# Refining a nanobody against an ABC transporter-related protein

A surface that mixes greasy side chains with acidic ones poses a chemical problem: a binder has to cover the first without stranding the second away from water. The target here, an ABC transporter-related protein, offers such a surface, and the binder is a nanobody.

Target sequence: MKKLVIENVSKYYDKKAILSKINLFVSQNECLGIMGESGSGKSTLAKLIVGLEPFDEGNIIFNKISYKNINKKQLSLIHRKIQLVFQNAFGAVNPKYTVEEVLTEPLKIHYKKEISYEEMKKRAKNFLKKVGLDPEFMSQKSIQLSGGQLQRVCIARALILEPEIIIFDESVSGLDPIIQEQILELLGSLKETMNLTYIFVSHDFEACYCLCDKIAIFENGEIADIIENLDSPIIVKNERIKRILGKAVDFIETIQ

Starting nanobody: QVQLQESGGGLVQAGGSLRLSCAASGITTNDYIAAWYRQTPGKQRERIAIIMSSGGTIYVDSVKGRFTISRDDAKNTMYLQMNSLIPEDTAVYYCNLLLIEDGVISPFWGRGTQVTVSS

Predicted structure:
Amino acid sequence: MKKLVIENVSKYYDKKAILSKINLFVSQNECLGIMGESGSGKSTLAKLIVGLEPFDEGNIIFNKISYKNINKKQLSLIHRKIQLVFQNAFGAVNPKYTVEEVLTEPLKIHYKKEISYEEMKKRAKNFLKKVGLDPEFMSQKSIQLSGGQLQRVCIARALILEPEIIIFDESVSGLDPIIQEQILELLGSLKETMNLTYIFVSHDFEACYCLCDKIAIFENGEIADIIENLDSPIIVKNERIKRILGKAVDFIETIQ
Amino acid sequence: QVQLQESGGGLVQAGGSLRLSCAASGITTNDYIAAWYRQTPGKQRERIAIIMSSGGTIYVDSVKGRFTISRDDAKNTMYLQMNSLIPEDTAVYYCNLLLIEDGVISPFWGRGTQVTVSS
């Protein structure tokens, strides 16, 4: 039943605790939301789950695979079965690549000796259809797509490895509200039709409410609250988190 | 005290239409998320449509294109327009409001209204 378990996980950078004794789990076909202010440890936790960085204390368990003492074969499995989708779709793809090249790249990395390129193309077309794009998009360059279309391609790229867990790291933040609604609907449909499990990192409560079954609230590297049941009033005691929940997060950002 | 009352349910033939209403009393803000749920006997409630505080709407696949959620803030009323009804739409329909005030997330539920779609 539990797909991923995080047990007493801590992470330090230069003696500073970024994550302290995190306890969370997500079940098969569940969406776990992760909310909190910038710098609260959300992205660090995502990196630990996908196996990009080691934790310092505790354990992470994926389908009975313990991340303590993990070997190269198990890590390769983690990298295929747990996929990450980033916020900035244009920054996440090579602008010279066609959609076909973007979608087949993961298959070339993981399966180049096991499946033919023609089979890779067939899978790419299938996953384009799953994200609501015409297979004729295969020949278009990624730079020719709208932000919403490119984000759908990035989702398809994550799907093509047939993962069990997808982590969305602020994947709908900064999108036009109409496109955001379309992407959220797509994600909900894919979760059900493909029996996917999600970890959805966001600072937008309404997006989390629409997609997630439970929401973990992060503050200063700790879990401040877990919102699991909306049949009764939920009182959030932390003043910073009250501010996030009581107002839409302002997306006016300084462009770097 | 917030109370929700659904109305507009009833018996309708397949292919027909109904409009459900959810009247809210006791609310003093438009800062809420509203949703329609439905429940068939022996199954858990299913959220089928959401209208966000921004006015954005999200539907599950089984009703998309046939159902439309809307709200009238002047009347404190939420609606579900149900077109092209099929027998599988037969259920008790519940409205739900989620108020977010001063760090408190407060759900409110109506008592439900029966919709029966005959073949």

Residues are numbered sequentially along each chain, without an antibody numbering scheme. All structures and effects on binding are computed predictions, not measurements.

At the start, the nanobody's CDR2 loop lies against the target's helical residues Glu181, Leu184, Glu185, Glu206 and Cys210. CDR3 covers the target's Phe205 and Tyr209 and runs alongside its Ile234–Val236 strand. Each trial changes the baseline, the best nanobody so far.

## Trial 1: serine in place of Asp31

The binder's Asp31, in CDR1, has no lasting contact with the target. With serine there, predicted binding is essentially unchanged. Ser31 touches the target's Ile252, apparently to little effect, and the baseline keeps aspartate.

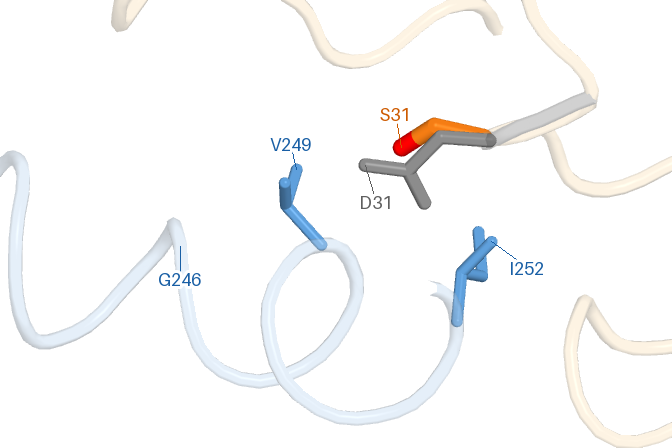
Serine in place of Asp31 near the target's Gly246, Val249 and Ile252, with the old side chain gray, the new one orange and target residues blue. Throughout, dashed lines are the polar contacts of just the one model drawn; the text follows the consensus of the predictions, so the two can differ.

## Trial 2: arginine in place of Met52, valine in place of Leu98

Met52 in CDR2 rests against the target's Glu181, Glu206 and Cys210, while Leu98 in CDR3 lies on its Phe205 and Tyr209. The pair of changes comes out ahead in the prediction and becomes the baseline.

Arg52 forms salt bridges with the target's Glu181, Asp204 and Glu206 and a hydrogen bond to its Gln180. Val98 keeps the Tyr209 contact. A positive charge plausibly suits this acidic cluster better than neutral methionine, though neither change is tested alone.

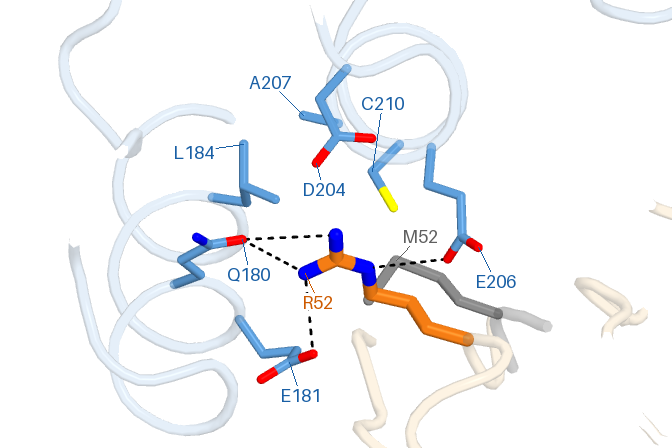
Arginine in place of Met52 among the target's Gln180, Glu181, Asp204, Glu206 and Cys210.

## Trial 3: proline in place of Tyr59

The backbone of Tyr59 in CDR2 hydrogen-bonds to the target's Glu185. The proline variant is predicted to bind more weakly, so tyrosine stays.

Pro59 touches Glu185 but lacks the backbone NH needed to donate a hydrogen bond, a likely cause. Despite some new contacts nearby, the binder's Ile58 also loses its packing on the target's Leu184 and Glu185.

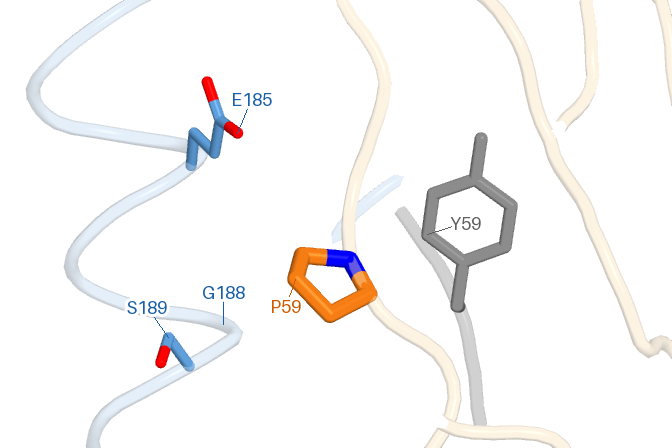
Proline in place of Tyr59 near the target's Glu185 and Ser189, with the old binder laid onto the new pose.

## Trial 4: tyrosine in place of Ile58, tryptophan in place of Gly103

Ile58 in CDR2 covers the target's Glu181, Leu184, Glu185 and Cys210, and Gly103 in CDR3 only grazes its Lys242 and Leu245. This variant scores below the baseline and is dropped.

Tyr58 keeps most of the old contacts, while Trp103 lies against the target's Lys237 and Lys242 and bonds to its Val236 backbone. However, the nanobody shifts, and its Arg52 and Ser54 lose hold of the target's Glu181. Added bulk may force the move, but either change could be responsible.

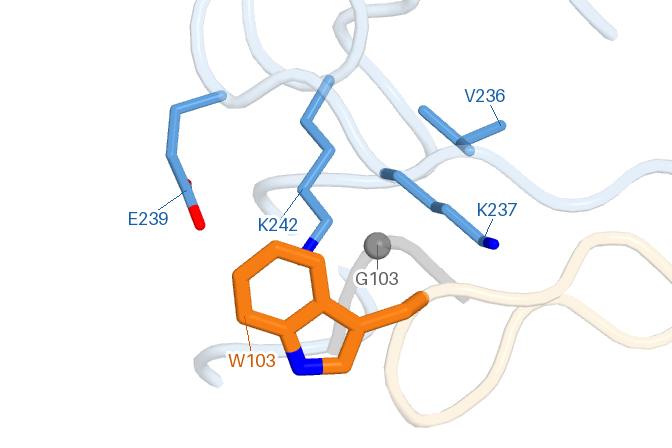
Tryptophan in place of Gly103 near the target's Val236, Lys237 and Lys242, with the old binder laid onto the new pose.

## Trial 5: aspartate in place of Ser54

Ser54 in CDR2 hydrogen-bonds to the target's Glu181. Aspartate reduces predicted binding and is not kept. It puts a negative charge beside Glu181, and the binder's Arg52 loses its salt bridge to that residue, so repulsion is the probable explanation.

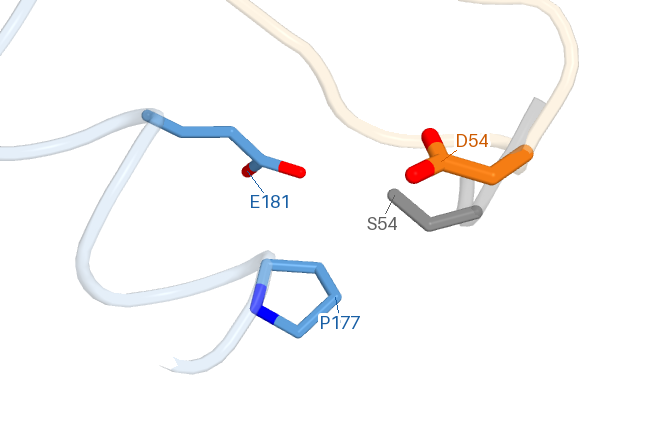
Aspartate in place of Ser54 near the target's Pro177 and Glu181.

## Trial 6: serine in place of Pro107

Pro107 in CDR3 starts out against the target's Leu230–Pro233 loop but has no stable contact in the current baseline. With serine, the nanobody is predicted to bind much more tightly, making this the new baseline.

Ser107 nestles against the target's Ile234, and their backbones hydrogen-bond. Removing proline's ring frees a backbone NH, which probably lets CDR3 pair better with the target strand. The binder's Ser54 meanwhile loses its bond to the target's Glu181.

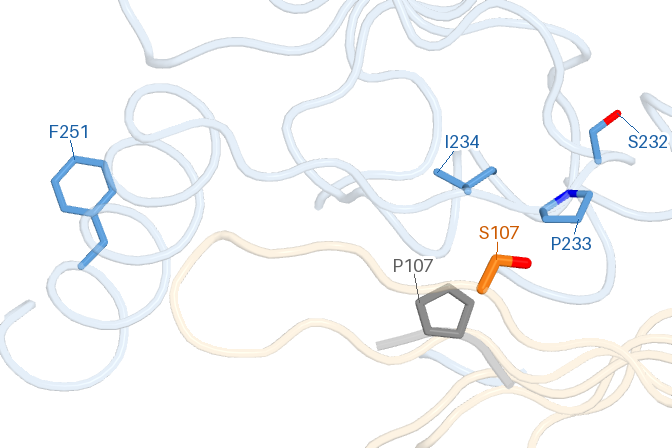
Serine in place of Pro107 beside the target's Ser232, Pro233 and Ile234.

## Trial 7: asparagine in place of Asp31

The binder's Asp31 still has no regular partner on the target. The asparagine variant falls behind in the prediction and is set aside. Asn31 finds no partner either, so the contacts do not explain the loss.

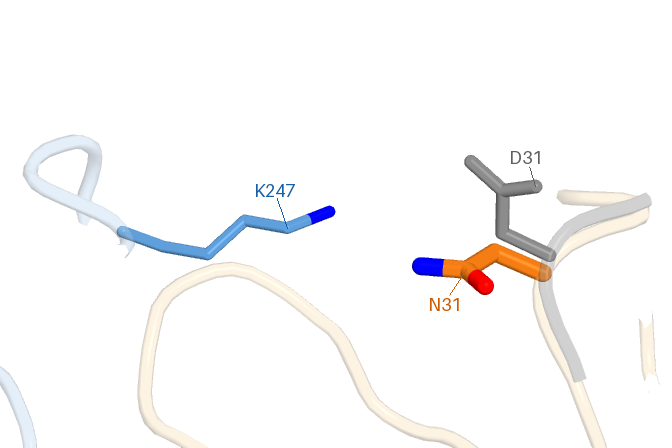
Asparagine in place of Asp31 near the target's Lys247.

## Trial 8: arginine in place of Ser107

The binder's Ser107 packs and pairs with the target's Ile234. Arginine scores far below the baseline, so serine remains.

No reliable binding pose emerges. Arginine also has a backbone NH, so that alone is not enough; the position probably needs a small side chain too.

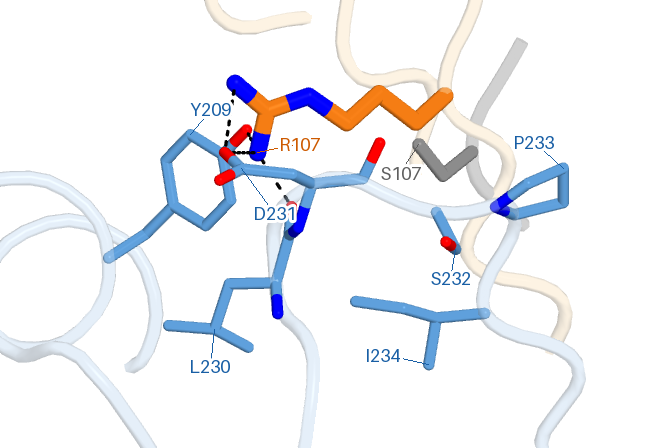
Arginine in place of Ser107 near the target's Tyr209 and Leu230–Ile234.

## Trial 9: tyrosine in place of Gly103

The binder's Gly103 lightly brushes the target's Val236, Lys242 and Leu245. Tyrosine sharply reduces predicted binding and is discarded.

Tyr103 leans on the target's Lys242. Together with the earlier tryptophan variant, this suggests that the loop needs glycine's small size or backbone freedom more than an aromatic contact.

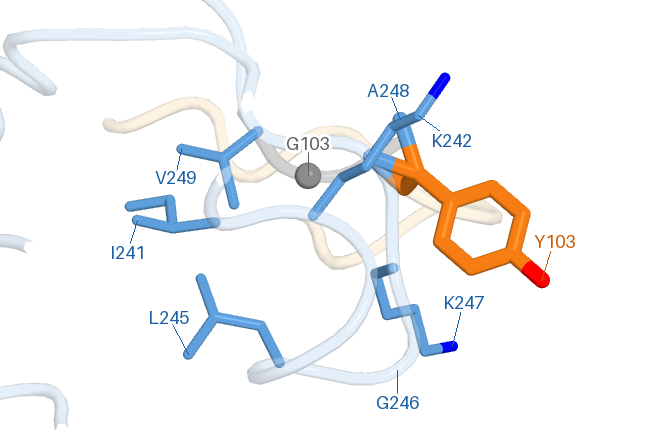
Tyrosine in place of Gly103 near the target's Ile241, Lys242 and Leu245.

## Trial 10: phenylalanine in place of Ile58, threonine in place of Ser106

The binder's Ile58 sits on the target's Glu181, Leu184, Glu185 and Cys210, while Ser106 in CDR3 skims its Ile234 and Ile235. Predicted binding improves, and both changes enter the baseline.

Phe58 covers the target's Leu184, Glu185 and Cys210, and Thr106 remains peripheral. The framework's Tyr37 gains a hydrogen bond, and its Arg47 a salt bridge, with the target's Asp231, although the binder's Arg52 lets go of Glu181. The benefit may come from this wider adjustment and cannot be assigned to either change.

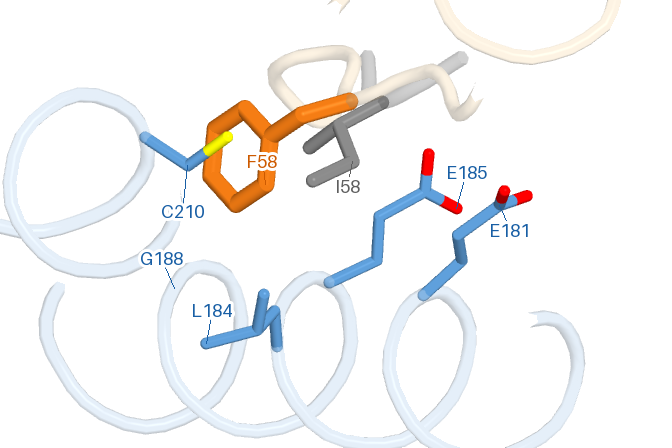
Phenylalanine in place of Ile58 near the target's Leu184, Glu185 and Cys210.

## Trial 11: glycine in place of Asp102, valine in place of Ile105

In CDR3, Asp102 hardly reaches the target's Lys242. Its neighbour Ile105 presses against the target's Phe205, Ile234 and Ile241 and pairs with the Val236 backbone. The variant comes out far behind in the prediction and is dropped.

Its position on the target becomes uncertain. Shorter valine may underfill the hydrophobic patch, or glycine may loosen the loop; the trial cannot distinguish these.

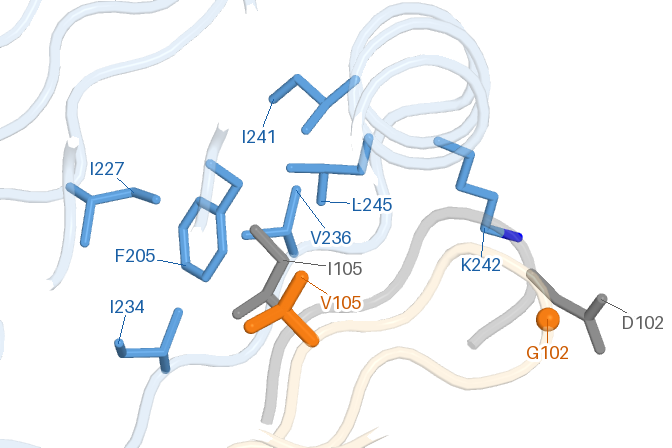
Valine in place of Ile105 and glycine in place of Asp102 near the target's Phe205, Ile234, Val236, Ile241 and Lys242.

## Trial 12: asparagine in place of Asp31, leucine in place of Ile100

The binder's Asp31 now lies near the target's like-charged Glu206, and Ile100 in CDR3 contacts the target's Phe205 and Leu245. This pair is predicted to bind much more weakly, and neither change is kept.

Asn31 only grazes the target's Glu206 and Lys247. Leu100 keeps Phe205 and trades Leu245 for contact with Glu206 and a backbone hydrogen bond to Lys247. Lost hydrophobic packing could matter, but the two effects are entangled.

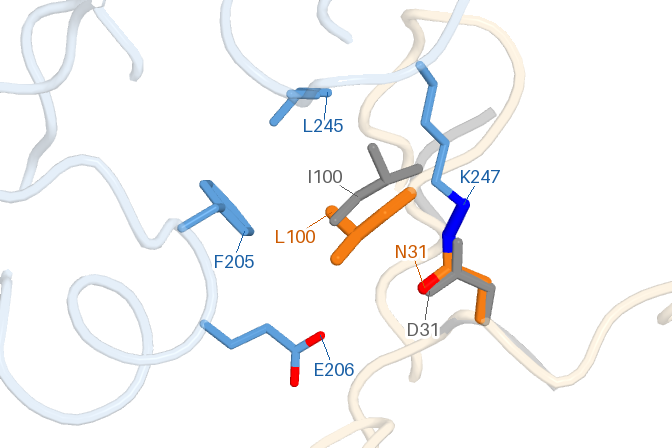
Leucine in place of Ile100 and asparagine in place of Asp31 near the target's Phe205, Glu206, Leu245 and Lys247.

## Trial 13: asparagine in place of Asp31

Here the binder's Asp31, close to the target's Glu206, changes alone. The result scores far below the baseline, so aspartate stays.

Asn31 scarcely meets Glu206, and the distant Ser107 of the binder loses a hydrogen bond to the target's Ile234 backbone. Why removing an apparent repulsion costs so much is unclear, especially as serine was tolerated earlier. It does mean that the previous loss need not be due to Leu100.

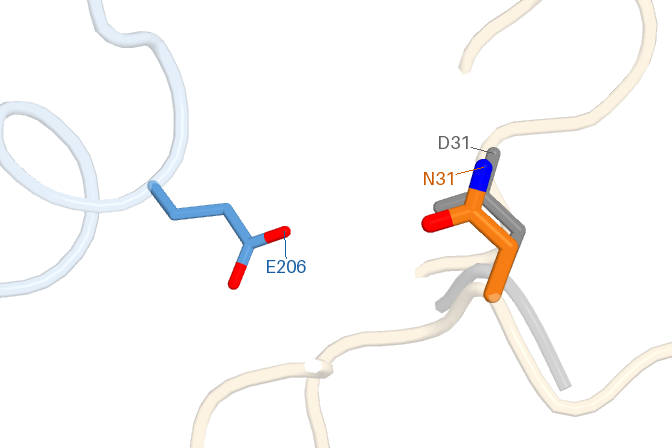
Asparagine in place of Asp31 near the target's Glu206.

## Trial 14: aspartate in place of Ser54

In this baseline, the binder's Ser54 has only slight contact with the target's Glu206. Aspartate leaves predicted binding about the same, and serine is retained.

Asp54 has no persistent target contact. The charge that was costly beside the target's Glu181 seems harmless once this position no longer engages it.

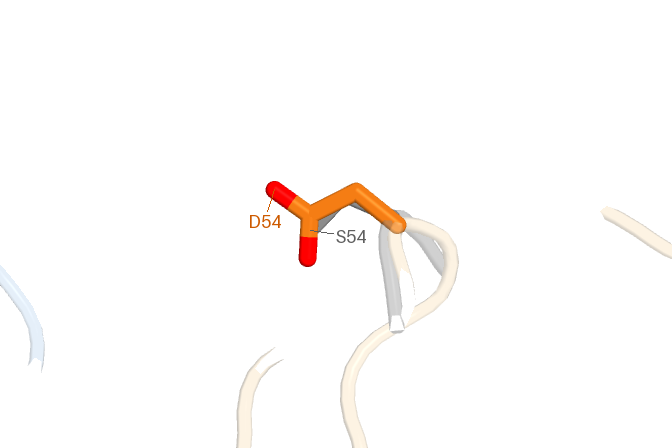
Aspartate in place of Ser54, with no target residue close enough to be drawn.

## The resulting nanobody

The best design is the baseline from trial 10, carrying Arg52, Phe58, Val98, Thr106 and Ser107. It is predicted to bind much more tightly than the starting nanobody, with a confidently modelled interface.

Final sequence: QVQLQESGGGLVQAGGSLRLSCAASGITTNDYIAAWYRQTPGKQRERIAIIRSSGGTFYVDSVKGRFTISRDDAKNTMYLQMNSLIPEDTAVYYCNLVLIEDGVITSFWGRGTQVTVSS

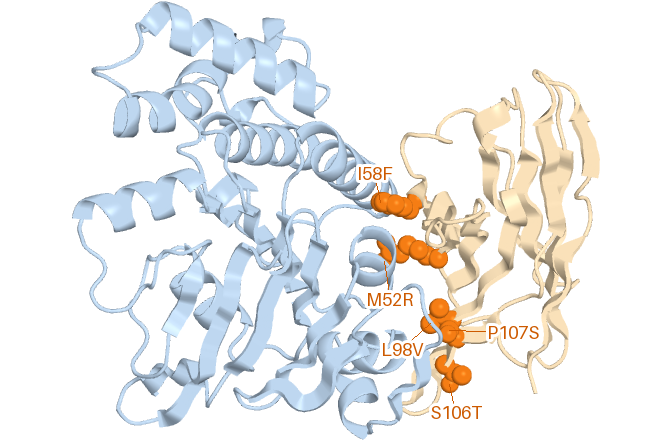
The whole final complex, with the target pale blue, the binder pale orange and the side chains that differ from the start as orange spheres.

## What this target wants from a binder

The predictions favor a CDR3 that pairs with the target's strand, through binder Ile105 to Val236 and binder Ser107 to Ile234. A small residue with a free backbone NH at 107 gives the clearest single gain. The binder's hydrophobic Ile33, Val98, Ile100 and Ile105 cover the target's Phe205 and its surroundings, while Phe58 covers the target's Leu184 and Cys210.

For the acidic residues, the favored design offers positive charges and hydrogen-bond donors. The binder's Arg52 meets the target's Asp204 and Glu206, its Tyr37 and Arg47 meet Asp231, and its Lys64 and Tyr59 backbone meet Glu185.

On the binder, the predictions argue against proline at 59 or 107, arginine at 107, bulky rings at 103, asparagine at 31, and an acid at 54 whenever it faces the target's Glu181. Shortening Ile105 is suspect too, though it is tested only alongside another change.